Researcher: The starting design is a 63-residue minibinder against a bacterial DUF1007 family protein.

Target: MPTACRQYLCAALTGLLLMFAPRAAQAHPHAFIDVETRVMFNAEGAVIGLREEWLFDPLYTAFALYDFDNDAPDFQDRINDLMAENLSNLGDYDLFTEIEAGGKPVTFGPPENTSTNIIDDRLIMRFTLMFDQPVTLSGSGDDAKLVYKIFDPTYYIQMRHSLDDGRIFLDNAPEGCTSKLVEPNPTTEQIFMAADLDRNAEAPEGLGRLFSEVVTITCPTGSNG

Starting design: MDERYFRRHFRYVLELAETGLARQAFKELMEFVEEHGHKFSMAEYKQAQAALQVIQKKIKEEK

Modelled complex:
Amino acid sequence: MPTACRQYLCAALTGLLLMFAPRAAQAHPHAFIDVETRVMFNAEGAVIGLREEWLFDPLYTAFALYDFDNDAPDFQDRINDLMAENLSNLGDYDLFTEIEAGGKPVTFGPPENTSTNIIDDRLIMRFTLMFDQPVTLSGSGDDAKLVYKIFDPTYYIQMRHSLDDGRIFLDNAPEGCTSKLVEPNPTTEQIFMAADLDRNAEAPEGLGRLFSEVVTITCPTGSNG
Amino acid sequence: MDERYFRRHFRYVLELAETGLARQAFKELMEFVEEHGHKFSMAEYKQAQAALQVIQKKIKEEK
């Protein structure tokens, strides 16, 4: 029996449920997000945060906003509320974001500086993850690298940087800092396994990692000058 | 999901869009996605996206 509460849960949670889909039916992606990332440096050359833009596919957007009136005066407030709820719920999953420096996890606070827009029938969500401590990329080898991944562990949502070129930016970076994106390279068997999973079977834990991109940021030694 | 059922539905909604009933096509597609979208293969999901793009273009052309 539909109720006003159930209807609002369906509209708001439909967008959310596609991200947090029930455990039994998530063998292959049911939504696509194009991401853009900005690595933020402070004046001392340390990394202080990661800004993310999530551009949802058109079908997900249309479905998530199906019951919204685009011409209503409160439309912007309603999509802001939807995305704020989504960001809050994704906190339990670290906003699908893993960050390491020198092989050690980098922790960050809740999302900040959020915005939500619609461009060309696609929902865009932007937010910043400020690191709990600035990260200095010093030394050589692994100690000079920042590594991050943005992926849904259940592989219900496929997330990737834009295909046209790398959508990875280094804001205020010391001269010589570079980024490298490595696309996932799952085996043919892993691809078939993901495609063949029974709709009622649980996806293997961490399935989405097999299909995640890896971004590495490297800065030259002695870049304090 | 059942490929014949999927293809018949999407032929139907595209015909609605082409015959001036694009807003109805949109409604039908969204209801189909709500009921069956969890069963879509990746190929079916992409076909639904393509159909949606046709429908949305037709809606913008209807003035």

How does it sit?

Modeller: The binder's Phe26, Met30, Val33 and Glu34, on helix 2, cover a patch formed by target Ala62, Phe63 and Tyr66. On helix 3, Tyr45 lies against target Phe32 and Leu59 and hydrogen-bonds to Asp57 and the His30 backbone, while binder Lys60 forms a salt bridge with target Asp121. All structures and outcomes here are model predictions, untested by experiment.

Researcher: What does A48G do, in helix 3?

Modeller: Computed binding goes up, and this becomes the parent sequence. Like alanine, the glycine only grazes target Leu59. The gains lie nearby: binder Glu44 pairs with target Arg199, and binder Tyr45 hydrogen-bonds to the target's Tyr60 backbone. Losing the methyl group may let the helix settle differently.

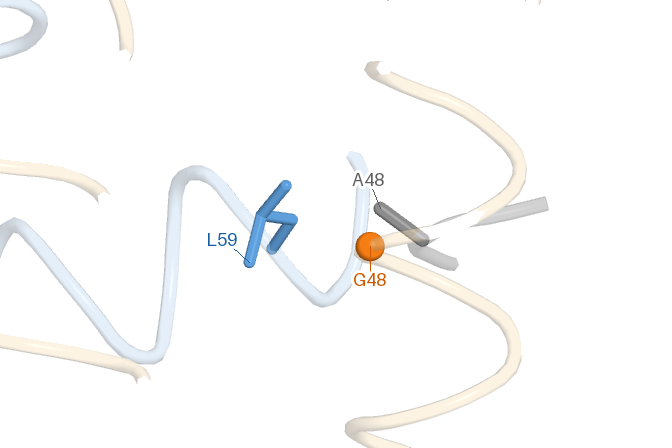
A48G beside target Leu59, with the old side chain gray, the new one orange and target residues blue. Dashes in these pictures mark polar contacts in a single prediction; a bond that most other predictions lack is treated as absent in the text.

Researcher: And E34D/Q49E, on helices 2 and 3?

Modeller: The pair sends computed binding down. Binder Asp34 still rests on target Phe63, but Glu49 replaces a hydrogen bond to target Asp57 with a nearby negative charge. Binder Tyr45 also loses touch with target Ala31. Repulsion is a plausible cause, though neither change appears alone.

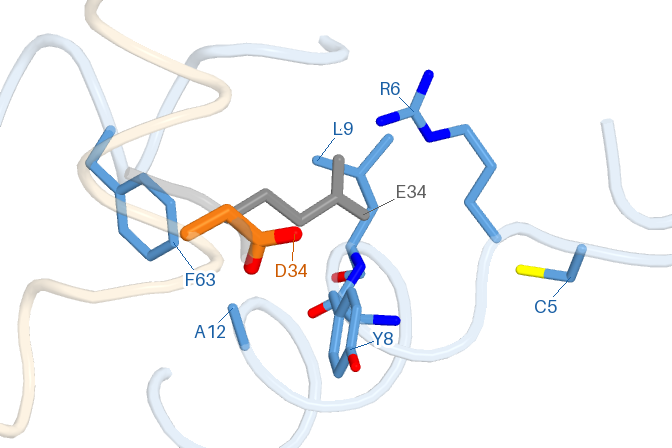
E34D with target residues including Arg6, Leu9 and Phe63.

Researcher: How does M30I/L52V fare?

Modeller: Computed binding rises, and both changes join the parent sequence. Binder Ile30 keeps methionine's contacts with target Ala62, Phe63 and Tyr66. The shorter Val52 gives up Ala62 but retains Pro58 and Leu59. Binder Val33 now reaches target Leu59, and binder Gln49 and Gln53 reach Pro58, suggesting that the compact, branched pair allows a snugger fit.

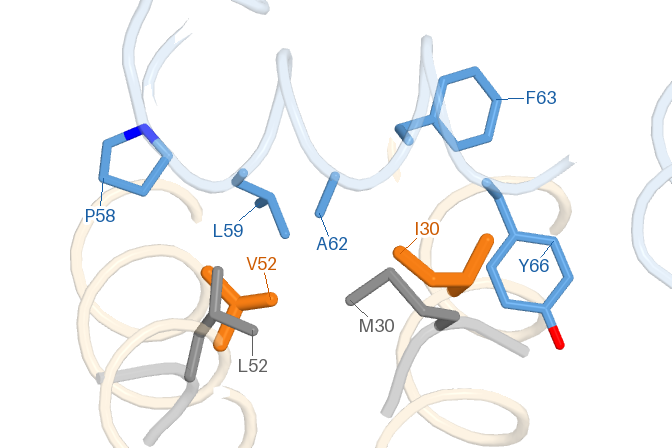
M30I/L52V with target Pro58, Leu59, Ala62, Phe63 and Tyr66.

Researcher: What about K60R, near the binder's end?

Modeller: Down goes computed binding, so lysine stays. Both side chains form a salt bridge with target Asp121, and the contacts don't explain the difference.

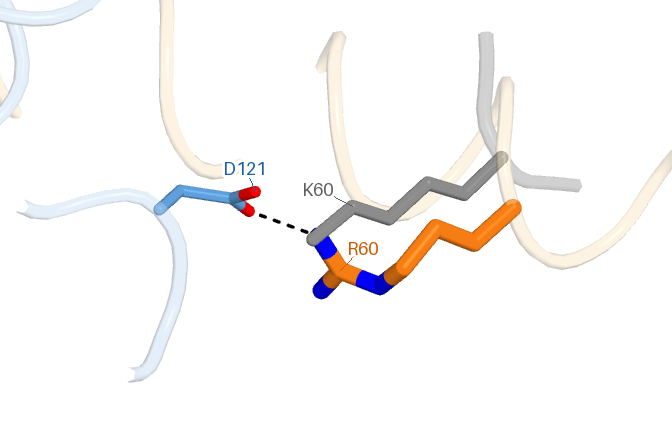
K60R with target Asp121.

Researcher: What happens with K39T/Q49F?

Modeller: Computed binding drops sharply. Binder position 39 has no lasting contact either way. Phe49 keeps glutamine's contacts with target Asp57, Pro58 and Leu59 and adds Phe32. The rigid ring may be too bulky here, but the threonine could also contribute.

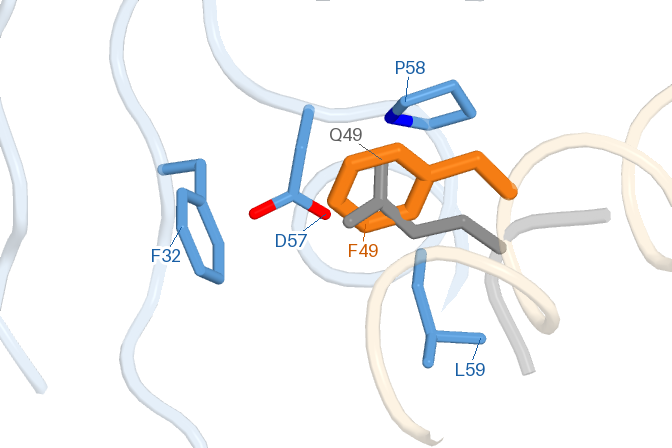
Q49F with target Phe32, Asp57, Pro58 and Leu59.

Researcher: And the variant K27L/H38Q/F40H/K60R?

Modeller: Computed binding falls a long way, and the binder cannot be placed reliably. In the parent sequence, Lys27 brushes target Tyr66, His38 brushes target His28 and His30, and Lys60 pairs with target Asp121. Binder Phe40, in the loop after helix 2, makes a backbone hydrogen bond to target His28. Replacing its ring might unsettle that loop, but no single change can be blamed.

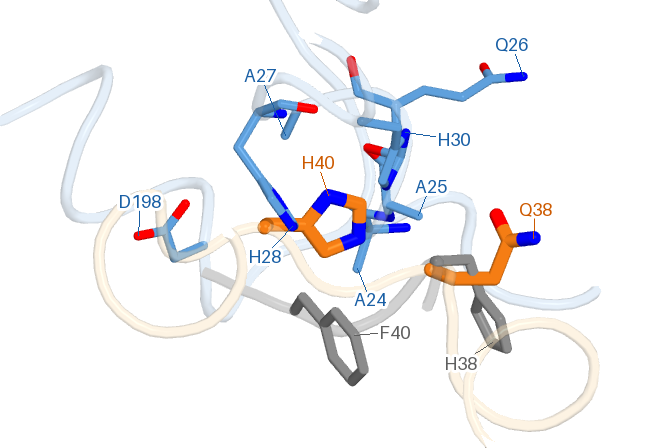
H38Q and F40H laid onto the parent sequence's pose, with target residues including Gln26, His28 and His30.

Researcher: What comes of I30V/K39A/Y45R/Q56E?

Modeller: There is a large fall in computed binding, and the pose shifts. Binder Arg45 forms a salt bridge with target Asp57 but lacks tyrosine's hydrogen bonds to the target's His30 and Tyr60 backbones. Binder Val30 keeps only target Phe63. Binder Glu56 leaves target Asp121 for Tyr66 and Asp67, bonding to the latter's backbone but facing its like charge. Binder position 39 stays out of steady contact. One new salt bridge apparently cannot offset these disruptions.

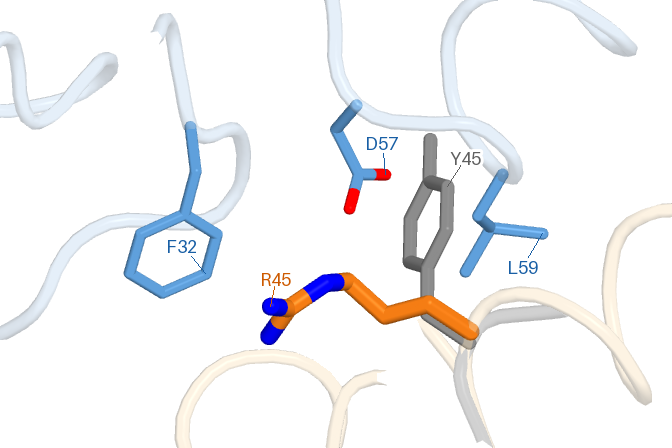
Y45R with target Phe32, Asp57 and Leu59, the old binder laid onto the variant's pose.

Researcher: How about E31R/E34I, both in helix 2?

Modeller: This variant takes computed binding down. Binder position 31 makes no steady contact, and Ile34 lies on target Phe63 as glutamate did. Elsewhere, binder Phe26 loses target Tyr66 and binder Gln49 loses target Pro58, which may account for the decline.

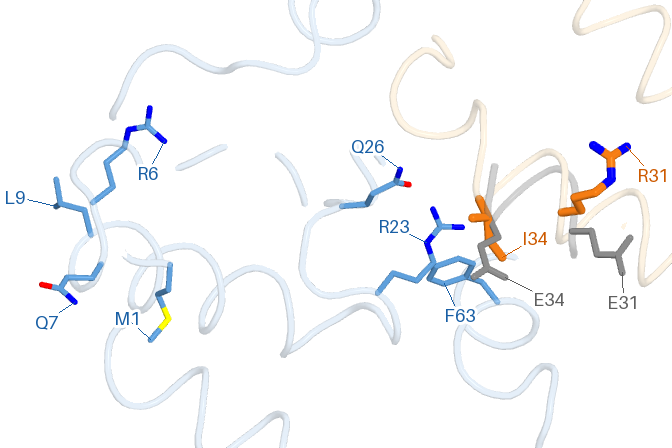
E31R/E34I with target residues including Arg6, Arg23, Gln26 and Phe63.

Researcher: What does E3D/E15S/E34K/Q49I give?

Modeller: Computed binding goes up, and all four changes enter the parent sequence. Binder Lys34 still lies on target Phe63 and adds a salt bridge to Asp67, as a long chain with a positive tip can. Binder Ile49 trades target Leu59 for Phe32, keeping Asp57 and Pro58. On helix 1, Asp3 now skims target Arg199, and position 15 remains out of steady contact. Lys34 and Ile49 look the likeliest contributors, but neither is isolated.

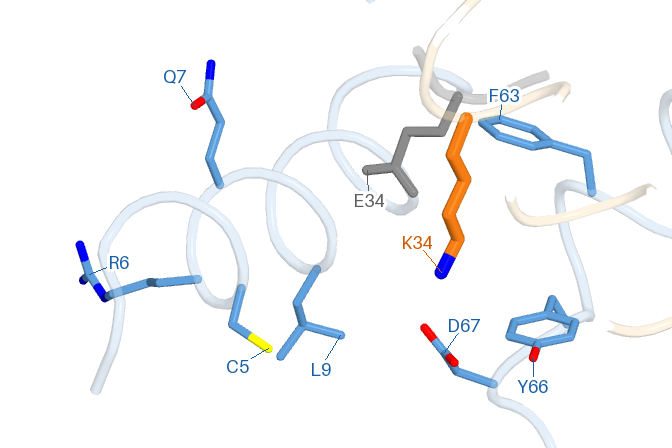
E34K with target residues including Phe63, Tyr66 and Asp67.

Researcher: And K39L/K60R?

Modeller: Computed binding holds about level, so the parent sequence stays. Binder position 39 now hydrogen-bonds to target Arg199 through the backbone, with either lysine or leucine. Binder Arg60 preserves the salt bridge to target Asp121.

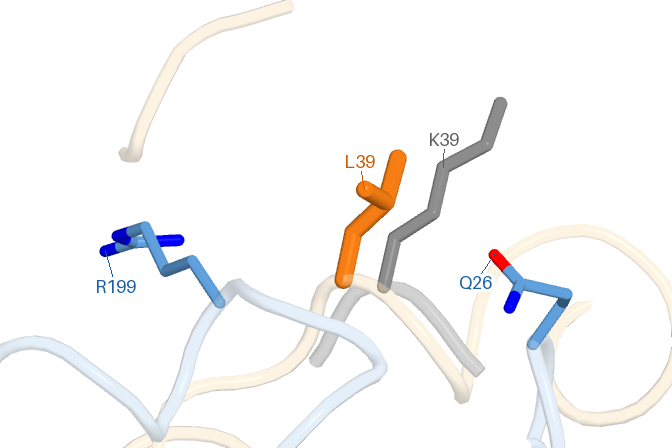
K39L with target Gln26 and Arg199.

Researcher: What about K60R alone on this parent sequence?

Modeller: Computed binding is essentially unchanged, and lysine is kept. The bridge to target Asp121 persists. Arginine's earlier penalty doesn't recur, but it offers no advantage.

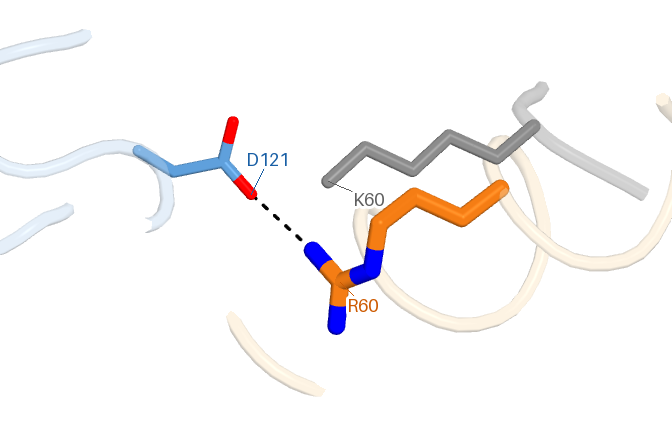
K60R beside target Asp121.

Researcher: How does M1F/V33K/E35K/F40Y do?

Modeller: Computed binding goes down steeply, with no dependable pose. In the parent sequence, Met1 only grazes target Arg199, Glu35 has no steady partner, and Phe40 makes its backbone bond to target His28. Binder Val33 sits against target Leu59 and Phe63, where burying a charged lysine would probably be costly. The other changes may share the blame.

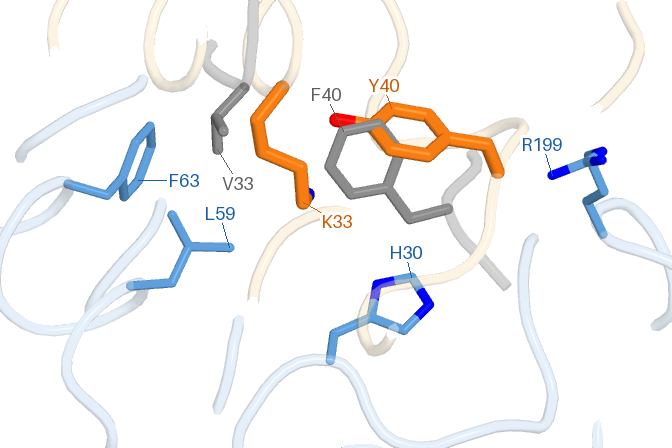
V33K and F40Y laid onto the parent sequence's pose, with target His30, Leu59, Phe63 and Arg199.

Researcher: And K39L by itself?

Modeller: It leaves computed binding about the same and isn't kept. Backbone hydrogen bonds from binder position 39 to target Arg199 and from binder His38 to target Gln26 both disappear, suggesting they matter little.

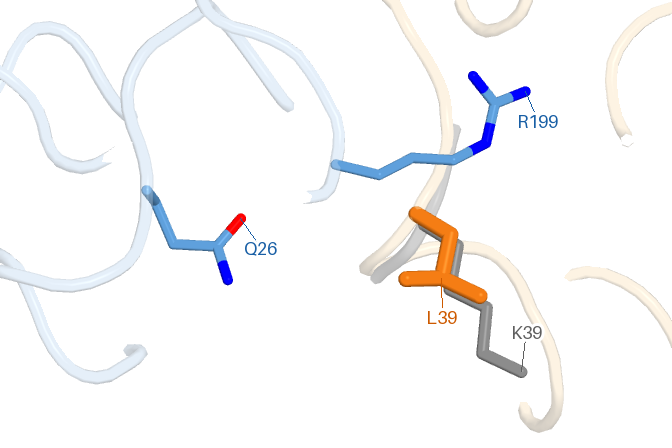
K39L near target Gln26 and Arg199.

Researcher: What follows from M1S/E31D?

Modeller: No real shift in computed binding, so the parent sequence stands. Binder Ser1 loses methionine's faint contact with target Arg199, and Asp31 skims target Tyr66 as glutamate did. Binder Lys27 gains target Tyr66 and binder Met42 gains target His30 and Gln158, while binder His38 loses its bond to target Gln26. These look like peripheral exchanges.

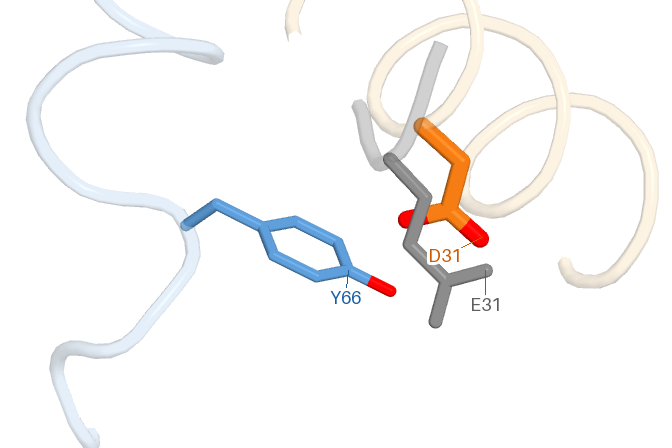
E31D with target Tyr66.

Researcher: What about F26N/I30V/F40G/Q56L?

Modeller: Computed binding plunges, and no trustworthy pose emerges. In the parent sequence, Phe26 and Ile30 together cover target Ala62, Phe63 and Tyr66, and smaller replacements plausibly leave that patch exposed. Glycine may also loosen the binder loop that bonds to target His28, and leucine replaces the glutamine beside target Asp121. Their separate effects are unknown.

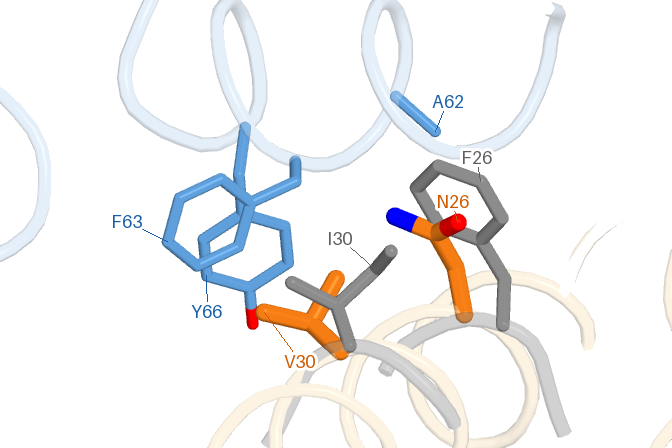
F26N and I30V laid onto the parent sequence's pose, with target Ala62, Phe63 and Tyr66.

Researcher: Which design comes out best?

Modeller: The one carrying E3D/E15S/M30I/E34K/A48G/Q49I/L52V. Its computed binding is far above the starting design's, and its interface is predicted with confidence.

Final design: MDDRYFRRHFRYVLSLAETGLARQAFKELIEFVKEHGHKFSMAEYKQGIAAVQVIQKKIKEEK

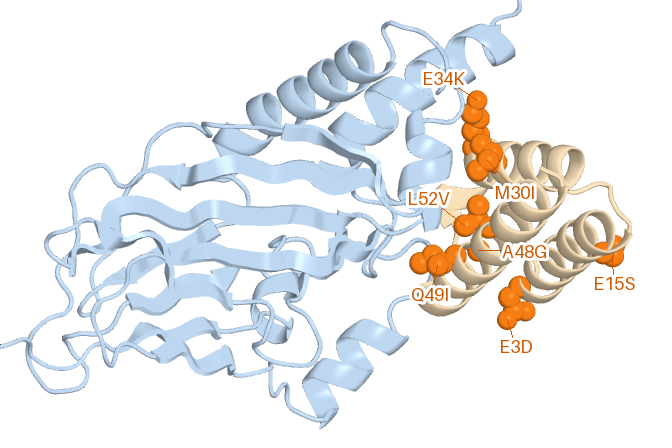
The final complex, with the target pale blue, the binder pale orange and side chains differing from the start as orange spheres.

Researcher: So what does this target want from a binder?

Modeller: The predictions favor hydrophobic cover from binder Phe26, Ile30 and Val33 across target Leu59, Ala62, Phe63 and Tyr66. On binder helix 3, they favor Tyr45 for both packing and hydrogen bonds, glycine at 48, and branched Ile49 and Val52 against target Pro58. Complementary charges surround this core: binder Lys34, Glu44 and Lys60 meet target Asp67, Arg199 and Asp121, respectively.

They disfavor variants with a charge at binder position 33, an acid or large ring at 49, smaller residues at 26 and 30, or replacements for Phe40 or Tyr45. Those warnings all come from combined changes, so each remains an inference.